The target was universal stress protein A from Chloroflexota, possibly a single domain of it. The site lay on a short stretch of helix and nearby loops, and the binder was a nanobody. Structures and binding effects here were model predictions, and experiments might show otherwise.

Target sequence: MFKRILVALDGSTHSQRSFEYAKDLTLKYSAQLVLIHAFGPIPRELGSPIIEQIEAHAVEEGRRIVEQAQAQLANMNLNVTTEILEGPAAEAILRTAETYTCDLIVLGSRGLGTFEGLLLGSVSNTVLQHAKIPVLIVK

Starting nanobody sequence: QVQLQESGGGLVQAGGSLRLSCAASGSIADFEFVGWYRQAPGKQREFVAISLKSPDYYAGSVKGRFTISRDNAKNTVYLQMNSLEPEDTAVYYCNVYRRNTLYWGQGTQVTVSA

Predicted structure:
């Protein structure tokens, strides 16, 4: 039985599909749901104040993605936690799963910027290689 | 790996215009942002423009005169430079950011004569 499920969101079609599966499993197991969005990292070479402007834009976009997902959970009486983090996405996902003691990670097979024709995107492939808990990949 | 090639530089009189192009070896729709920086002799490389698809940001010294744009079909980033001033003389570099990596072009020279 899953007790705490993590799902990663990036705004892509694959991410929306993985969210639907995570939502259904969360309801069926009466689990807690952790929503994560990771952005960046933002290259330091760009300099201030452009770094801060890019960061603010990324946070606002992440907030929109997470709020859109939360709206789809309205009236379901689910325990939902949200995280918006800077960093390489796979590392952010793995660290957040450990921090919240999640027992399932749900990902799309591909995300934004994934090369067409690949079976798995780089984030999902890296999470599969390093996760110590079950990972559900949604195509 | 992304390879970038700038073109469109040259010599122009003050008040003139140039359009710089930056051809990318990958799909620019995959880039988190694209941008232009410049470096004048003896100075540090400085920010010119960056496009986050929406919005675009400009250095104060070029705002209103320069416009960044993309053509996804051609995998090319543009910098339209109007009302050029001698202070705009520099090597102009394009950059793109994808998958935790910032890529830089080799640069194209823009010289604005008085």
């Amino acid at each position: 039985m899953f007790k705490r499920i993590l799902v990663a969101l990036d705004g892509s079609t694959h991410s929306q599909r993985s969210f639907e599966y995570a939502k259904d499993l969360t309801l069926k197991y009466s689990a807690q749901l952790v929503l994560i969005h990771a952005f960046g990292p933002i290259p330091r070479e760009l300099g201030s104040p452009i770094i801060e402007q890019i960061e603010a834009h990324a946070v606002e976009e992440g907030r929109r993605i997470v709020e859109q997902a939360q709206a789809q959970l309205a009236n379901m009486n689910l325990n939902v936690t949200t995280e918006i983090l800077e960093g390489p996405a796979a590392e952010a996902i793995l660290r957040t799963a450990e921090t919240y003691t999640c027992d399932l990670i749900v990902l799309g097979s591909r995300g934004l910027g994934t090369f067409e024709g690949l079976l798995l995107g780089s984030v999902s492939n890296t999470v599969l290689q390093h996760a110590k808990i079950p990972v559900l990949i949604v195509k | 790996q992304v390879q970038l090639q700038e073109s469109g530089g040259g010599l122009v009189q003050a008040g003139g215009s140039l359009r710089l192009s930056c051809a990318a070896s990958g799909s620019i729709a995959d880039f988190e942002f694209v941008g232009w920086y410049r470096q004048a002799p003896g100075k540090q490389r400085e920010f010119v423009a960056i496009s986050l698809k929406s919005p675009d940001y400009y250095a104060g010294s070029v705002k209103g005169r320069f416009t960044i744009s993309r053509d996804n079909a051609k995998n090319t980033v543009y910098l339209q430079m109007n009302s050029l001033e001698p202070e705009d003389t520099a090597v102009y570099y394009c950059n793109v950011y994808r998958r935790n990596t910032l890529y830089w072009g080799q640069g194209t020279q823009v010289t604005v004569s008085a």

Numbering ran sequentially along each chain, without an antibody scheme. In the starting model, the nanobody's CDR2 lay against target Ile50, Gln53, Ile54 and His57, while CDR3 covered target Pro41, Pro43, Glu45 and Leu46. All replacements were in the nanobody, and each mutant was made from, and compared with, the best design so far.

L52D/Y97S/L102Y was predicted to be strongly deleterious, leaving no reliable binding pose. Nanobody Leu52 had rested on target Ile54 and His57, and Leu102 on target Pro43, Glu45 and Leu46. Nanobody Tyr97 had hydrogen-bonded to the backbone of target Pro41, probably beyond a serine's reach.

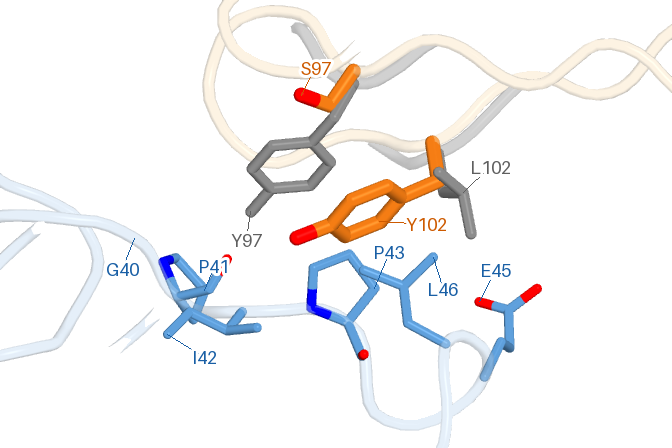
L102Y and Y97S overlaid on the earlier pose near target Pro41, Pro43, Glu45 and Leu46, with old side chains gray, new ones orange and target residues blue. Dashes in these pictures mark polar contacts in a single prediction; the text follows the consensus of the predictions, so the two can differ.

N100S/L102Y was expected to hurt badly, and the model could not place it with confidence. In CDR3, Asn100 had lain against target Pro41. Serine offered less surface there, and tyrosine may have been too bulky for Leu102's place.

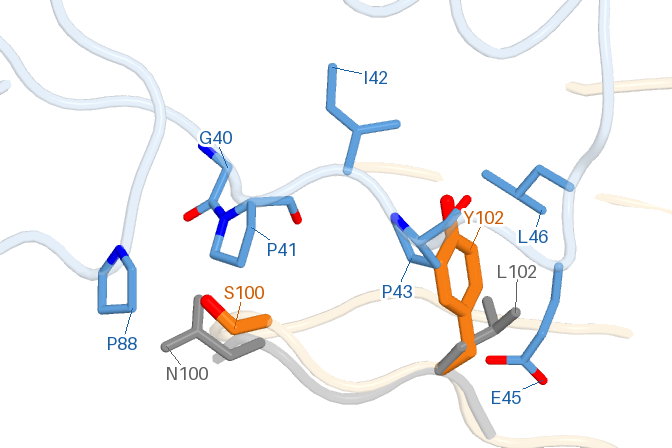
L102Y and N100S overlaid on the earlier pose near target Pro41, Pro43 and Leu46.

S54T/Y57F was predicted to be beneficial and became the best design so far. In CDR2, Ser54 had only grazed target His57, whereas Thr54 hydrogen-bonded to it through its own backbone. Nanobody Phe57 kept the tyrosine's contacts with target Ile50 and Gln53, suggesting that the hydroxyl was dispensable. Elsewhere, nanobody Phe33 left target Ile54, and nanobody Arg99 lost its hydrogen bond to target Gly113.

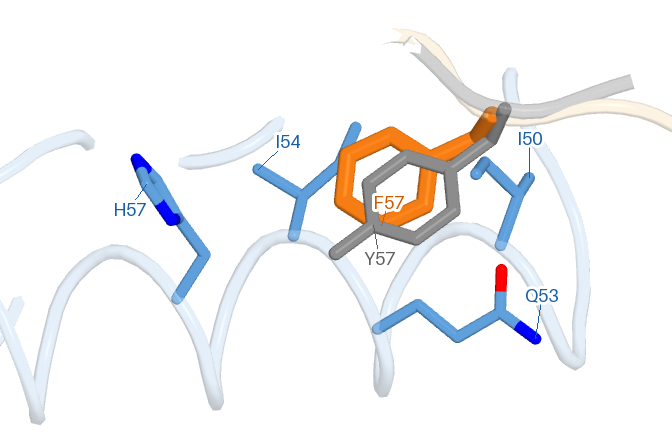
Y57F beside target Ile50, Gln53, Ile54 and His57.

For I50P/P55V, the prediction was strongly deleterious, with no dependable pose. Nanobody Ile50 had sat against target Leu46 and Ile54, and nanobody Pro55 against target His57. Moving a proline within CDR2 could have distorted its backbone.

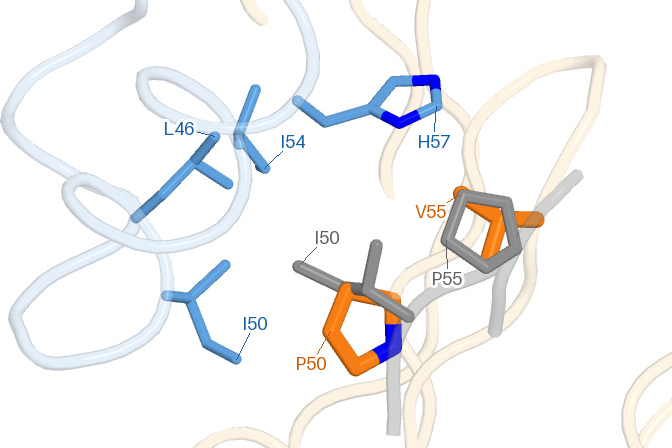
I50P and P55V near target Leu46, Ile54 and His57.

L52G/T54S/F57L was expected to hurt greatly and yielded no credible complex. It undid the threonine replacement, removed the ring lying on target Ile50 and Gln53, and put flexible glycine where nanobody Leu52 had brushed target His57. Together these may have loosened CDR2.

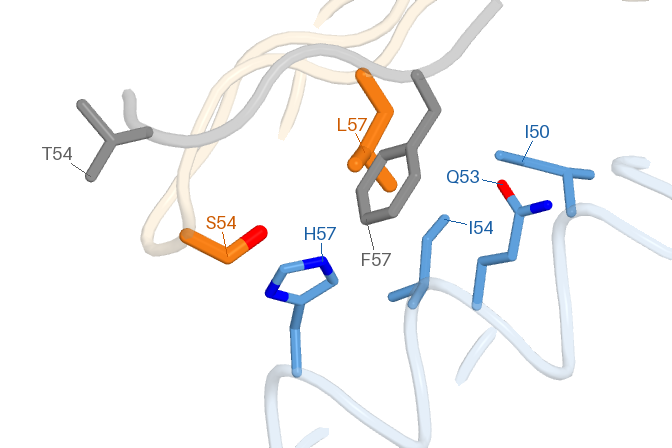
F57L and T54S near target Ile50, Gln53 and His57.

I50V/F57M was predicted to be highly deleterious, and its placement was uncertain. Both nanobody positions stayed nonpolar, so the target's Leu46, Ile50 and Ile54 may have needed a particular shape as well as a hydrophobic partner.

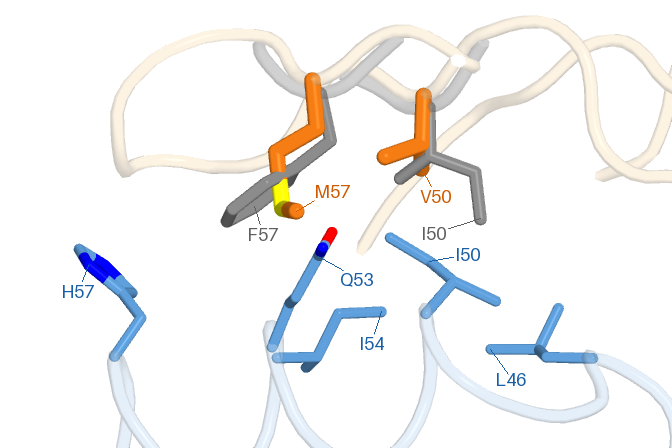
F57M and I50V overlaid on the earlier pose near target Leu46, Ile50 and Ile54.

F33W/L102R was expected to hurt severely, with no trustworthy pose. Phe33 in CDR1 and Leu102 in CDR3 had both touched target Pro43 and Leu46, and larger side chains may have crowded them. Any attraction between arginine and target Glu45 was evidently insufficient.

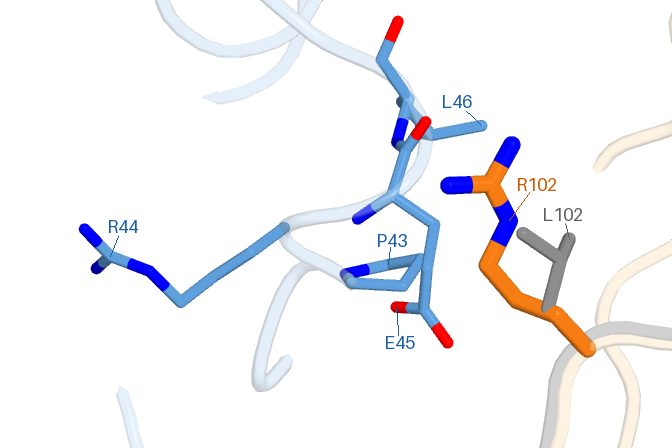
L102R overlaid on the earlier pose near target Pro43, Arg44, Glu45 and Leu46.

A strongly deleterious effect was predicted for I50R/F57L, which found no settled pose. It put a charge where nanobody Ile50 had met the nonpolar target Leu46 and Ile54, probably at a cost, and also removed the ring of nanobody Phe57.

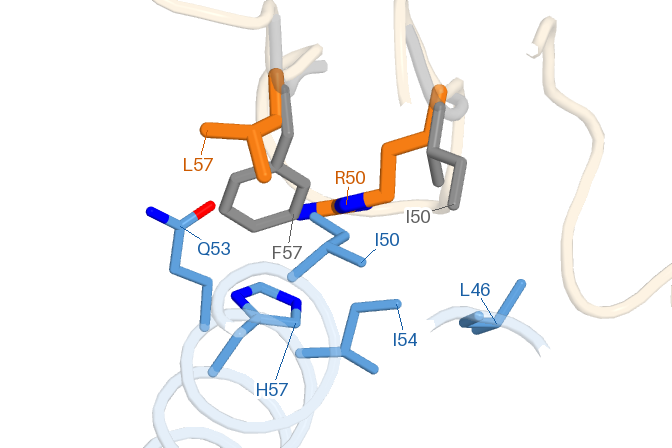
F57L and I50R overlaid on the earlier pose near target Leu46, Ile50 and Ile54.

N95F/L102H was expected to hurt considerably and could not be docked reliably. In CDR3, Asn95 had only skimmed target Leu46, while Leu102 had pressed against it. Rings at both positions may have fitted poorly around that leucine.

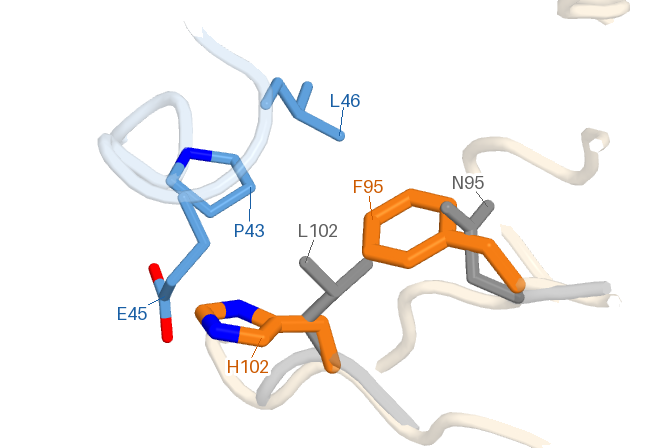
L102H and N95F overlaid on the earlier pose near target Pro43, Glu45 and Leu46.

I50V/F57N was predicted to be very deleterious, with no convincing pose. Valine shortened the side chain facing target Leu46 and Ile54, and small, polar asparagine seemed a poor substitute for a ring against target Ile50.

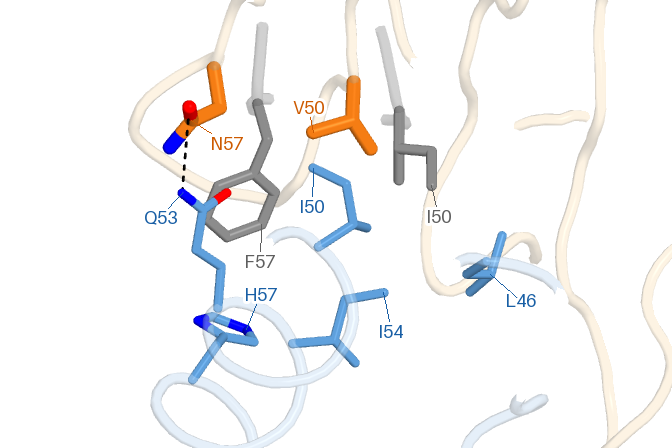
F57N and I50V near target Leu46, Ile50, Gln53 and Ile54.

F57L/L102D was expected to hurt badly, leaving the binding mode unresolved. Besides losing the ring against target Ile50 and Gln53, it traded the leucine covering target Pro43 and Leu46 for an acid that target Glu45 might repel.

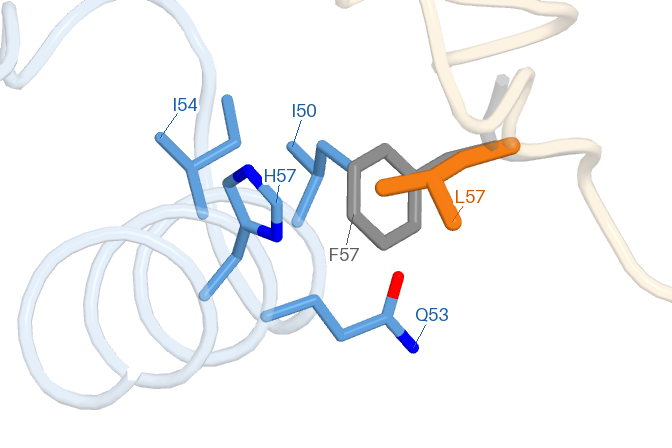
F57L overlaid on the earlier pose near target Ile50, Gln53 and Ile54.

The prediction for F33P/L52I/F57Y was strongly deleterious, without a reliable pose. Tyrosine at nanobody position 57 had been tolerated at the start. Likelier causes were proline displacing the Phe33 ring from target Pro43 and Leu46, or isoleucine's different branching within CDR2.

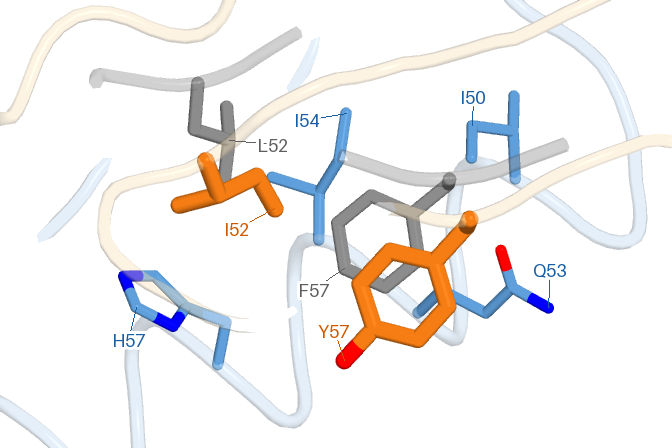
F57Y and L52I near target Ile50, Ile54 and His57.

P55A/N100L was expected to help and was carried forward as the best design so far. Nanobody Ala55 kept the proline's contact with target His57, and nanobody Thr54 now hydrogen-bonded to that histidine through its side chain instead of its backbone. In CDR3, Leu100 retained the asparagine's contact with target Pro41 and also reached target Pro88. Leucine plausibly suited those nonpolar rings, though neither replacement was tested alone.

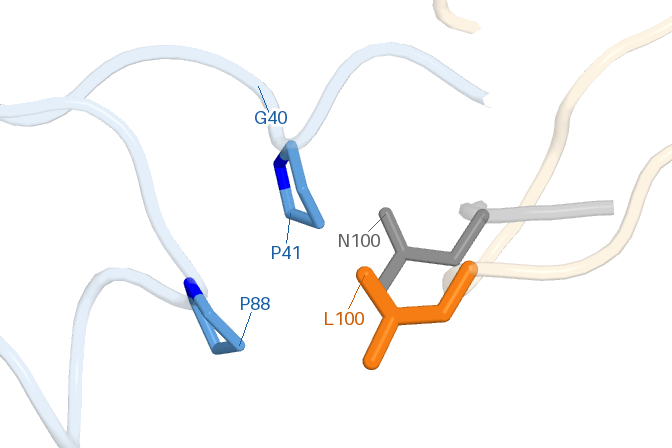
N100L beside target Gly40, Pro41 and Pro88.

Y97L/L102H was predicted to be severely deleterious and gave no confident placement. Leucine could not supply nanobody Tyr97's side-chain hydrogen bond to the target Pro41 backbone, and histidine brought a polar ring to where nanobody Leu102 had met target Glu45 and Leu46.

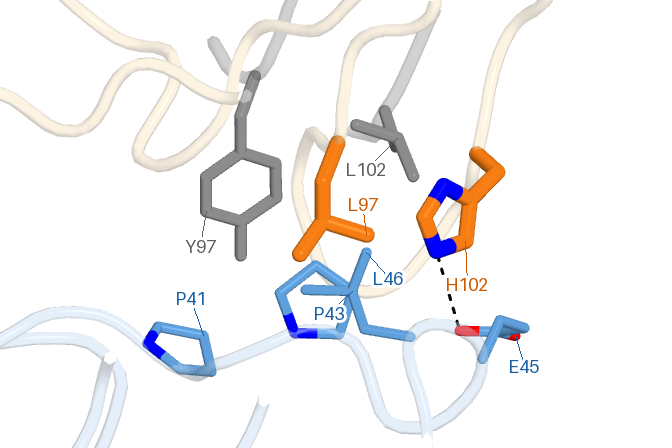
L102H and Y97L near target Pro41, Pro43, Glu45 and Leu46.

F33L/I50T/F57Y was expected to hurt greatly, with no dependable complex. It shrank the CDR1 side chain on target Pro43 and Leu46 and restored the hydroxyl at nanobody position 57. Threonine, smaller and more polar than nanobody Ile50, may have been a poor partner for target Leu46 and Ile54.

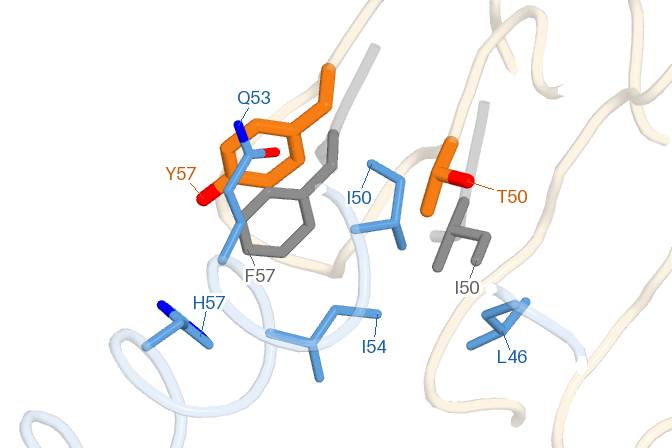
F57Y and I50T near target Leu46, Ile50, Ile54 and His57.

F33S/L102I was predicted to be deleterious, though it kept a pose. Nanobody Ile102 held the leucine's contacts with target Glu45 and Leu46, but Ser33 made no lasting contact where Phe33 had touched target Pro43 and Leu46, a plausible cause. In CDR2, Ile50 gained contact with the target's own Ile50, while Leu52 left target His57.

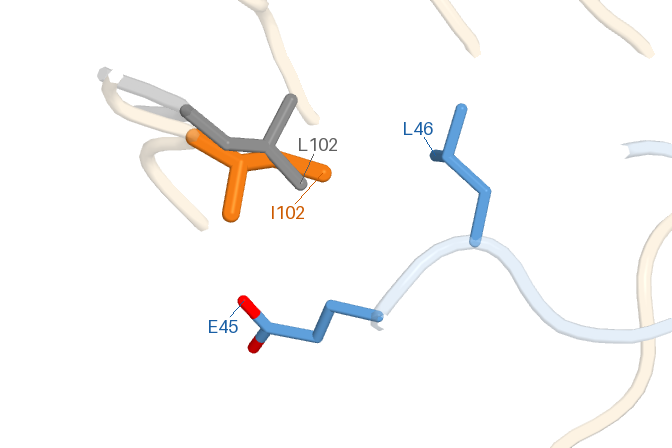
L102I beside target Glu45 and Leu46.

I28V/F33L/D56E was expected to help and became the best design so far. Nanobody positions 28 and 56 made no steady target contact before or after. Nanobody Leu33 stayed on target Leu46 but gave up Pro43, and nanobody Leu52 lost target His57, so the contacts did not explain the gain. The result did suggest that F33L was not the main problem in F33L/I50T/F57Y.

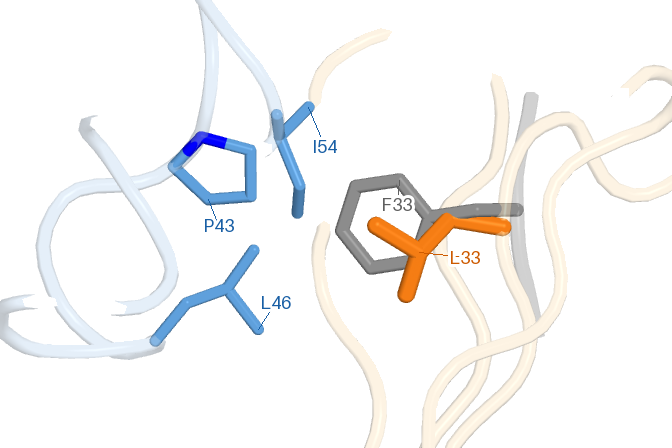
F33L near target Pro43, Leu46 and Ile54.

That mutant was the best overall, carrying I28V/F33L/S54T/P55A/D56E/Y57F/N100L. It was predicted to be far better than the start, although its interface was modelled with only moderate confidence.

Final nanobody sequence: QVQLQESGGGLVQAGGSLRLSCAASGSVADFELVGWYRQAPGKQREFVAISLKTAEFYAGSVKGRFTISRDNAKNTVYLQMNSLEPEDTAVYYCNVYRRLTLYWGQGTQVTVSA

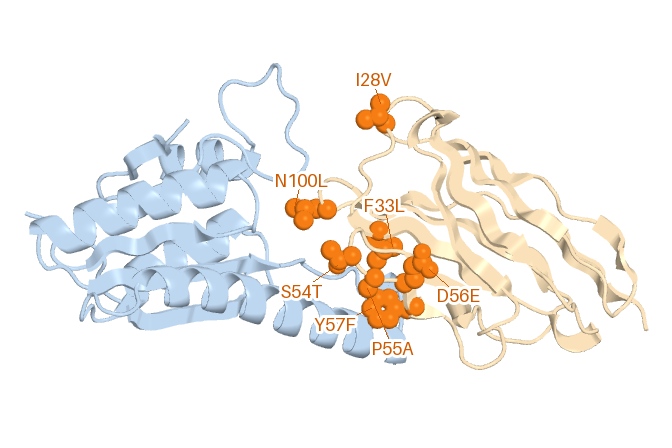
The final complex, with the target pale blue, the nanobody pale orange and side chains that differ from the start as orange spheres.

The predictions favored close nonpolar cover for target Leu46, Ile50 and Ile54. In the final model, nanobody Leu33, Ile50 and Leu102 surrounded target Leu46, together with framework Tyr37, which also hydrogen-bonded to its backbone. Framework Phe47 met target Ile50, and an aromatic ring at nanobody position 57 spanned target Ile50, Gln53, Ile54 and His57.

At one end of the site, the favored design placed Thr54 to hydrogen-bond with target His57 and Glu61, with small Ala55 alongside. At the other, it placed Tyr97 to bond with the target Pro41 backbone and cover Pro43, and nonpolar Leu100 against Pro41.

Because replacements always came in groups, the cautions were inferences. On the nanobody, the predictions disfavored changing Ile50 or Tyr97, losing the ring at 57, putting charged or aromatic side chains at 102, and using serine, proline or tryptophan at 33.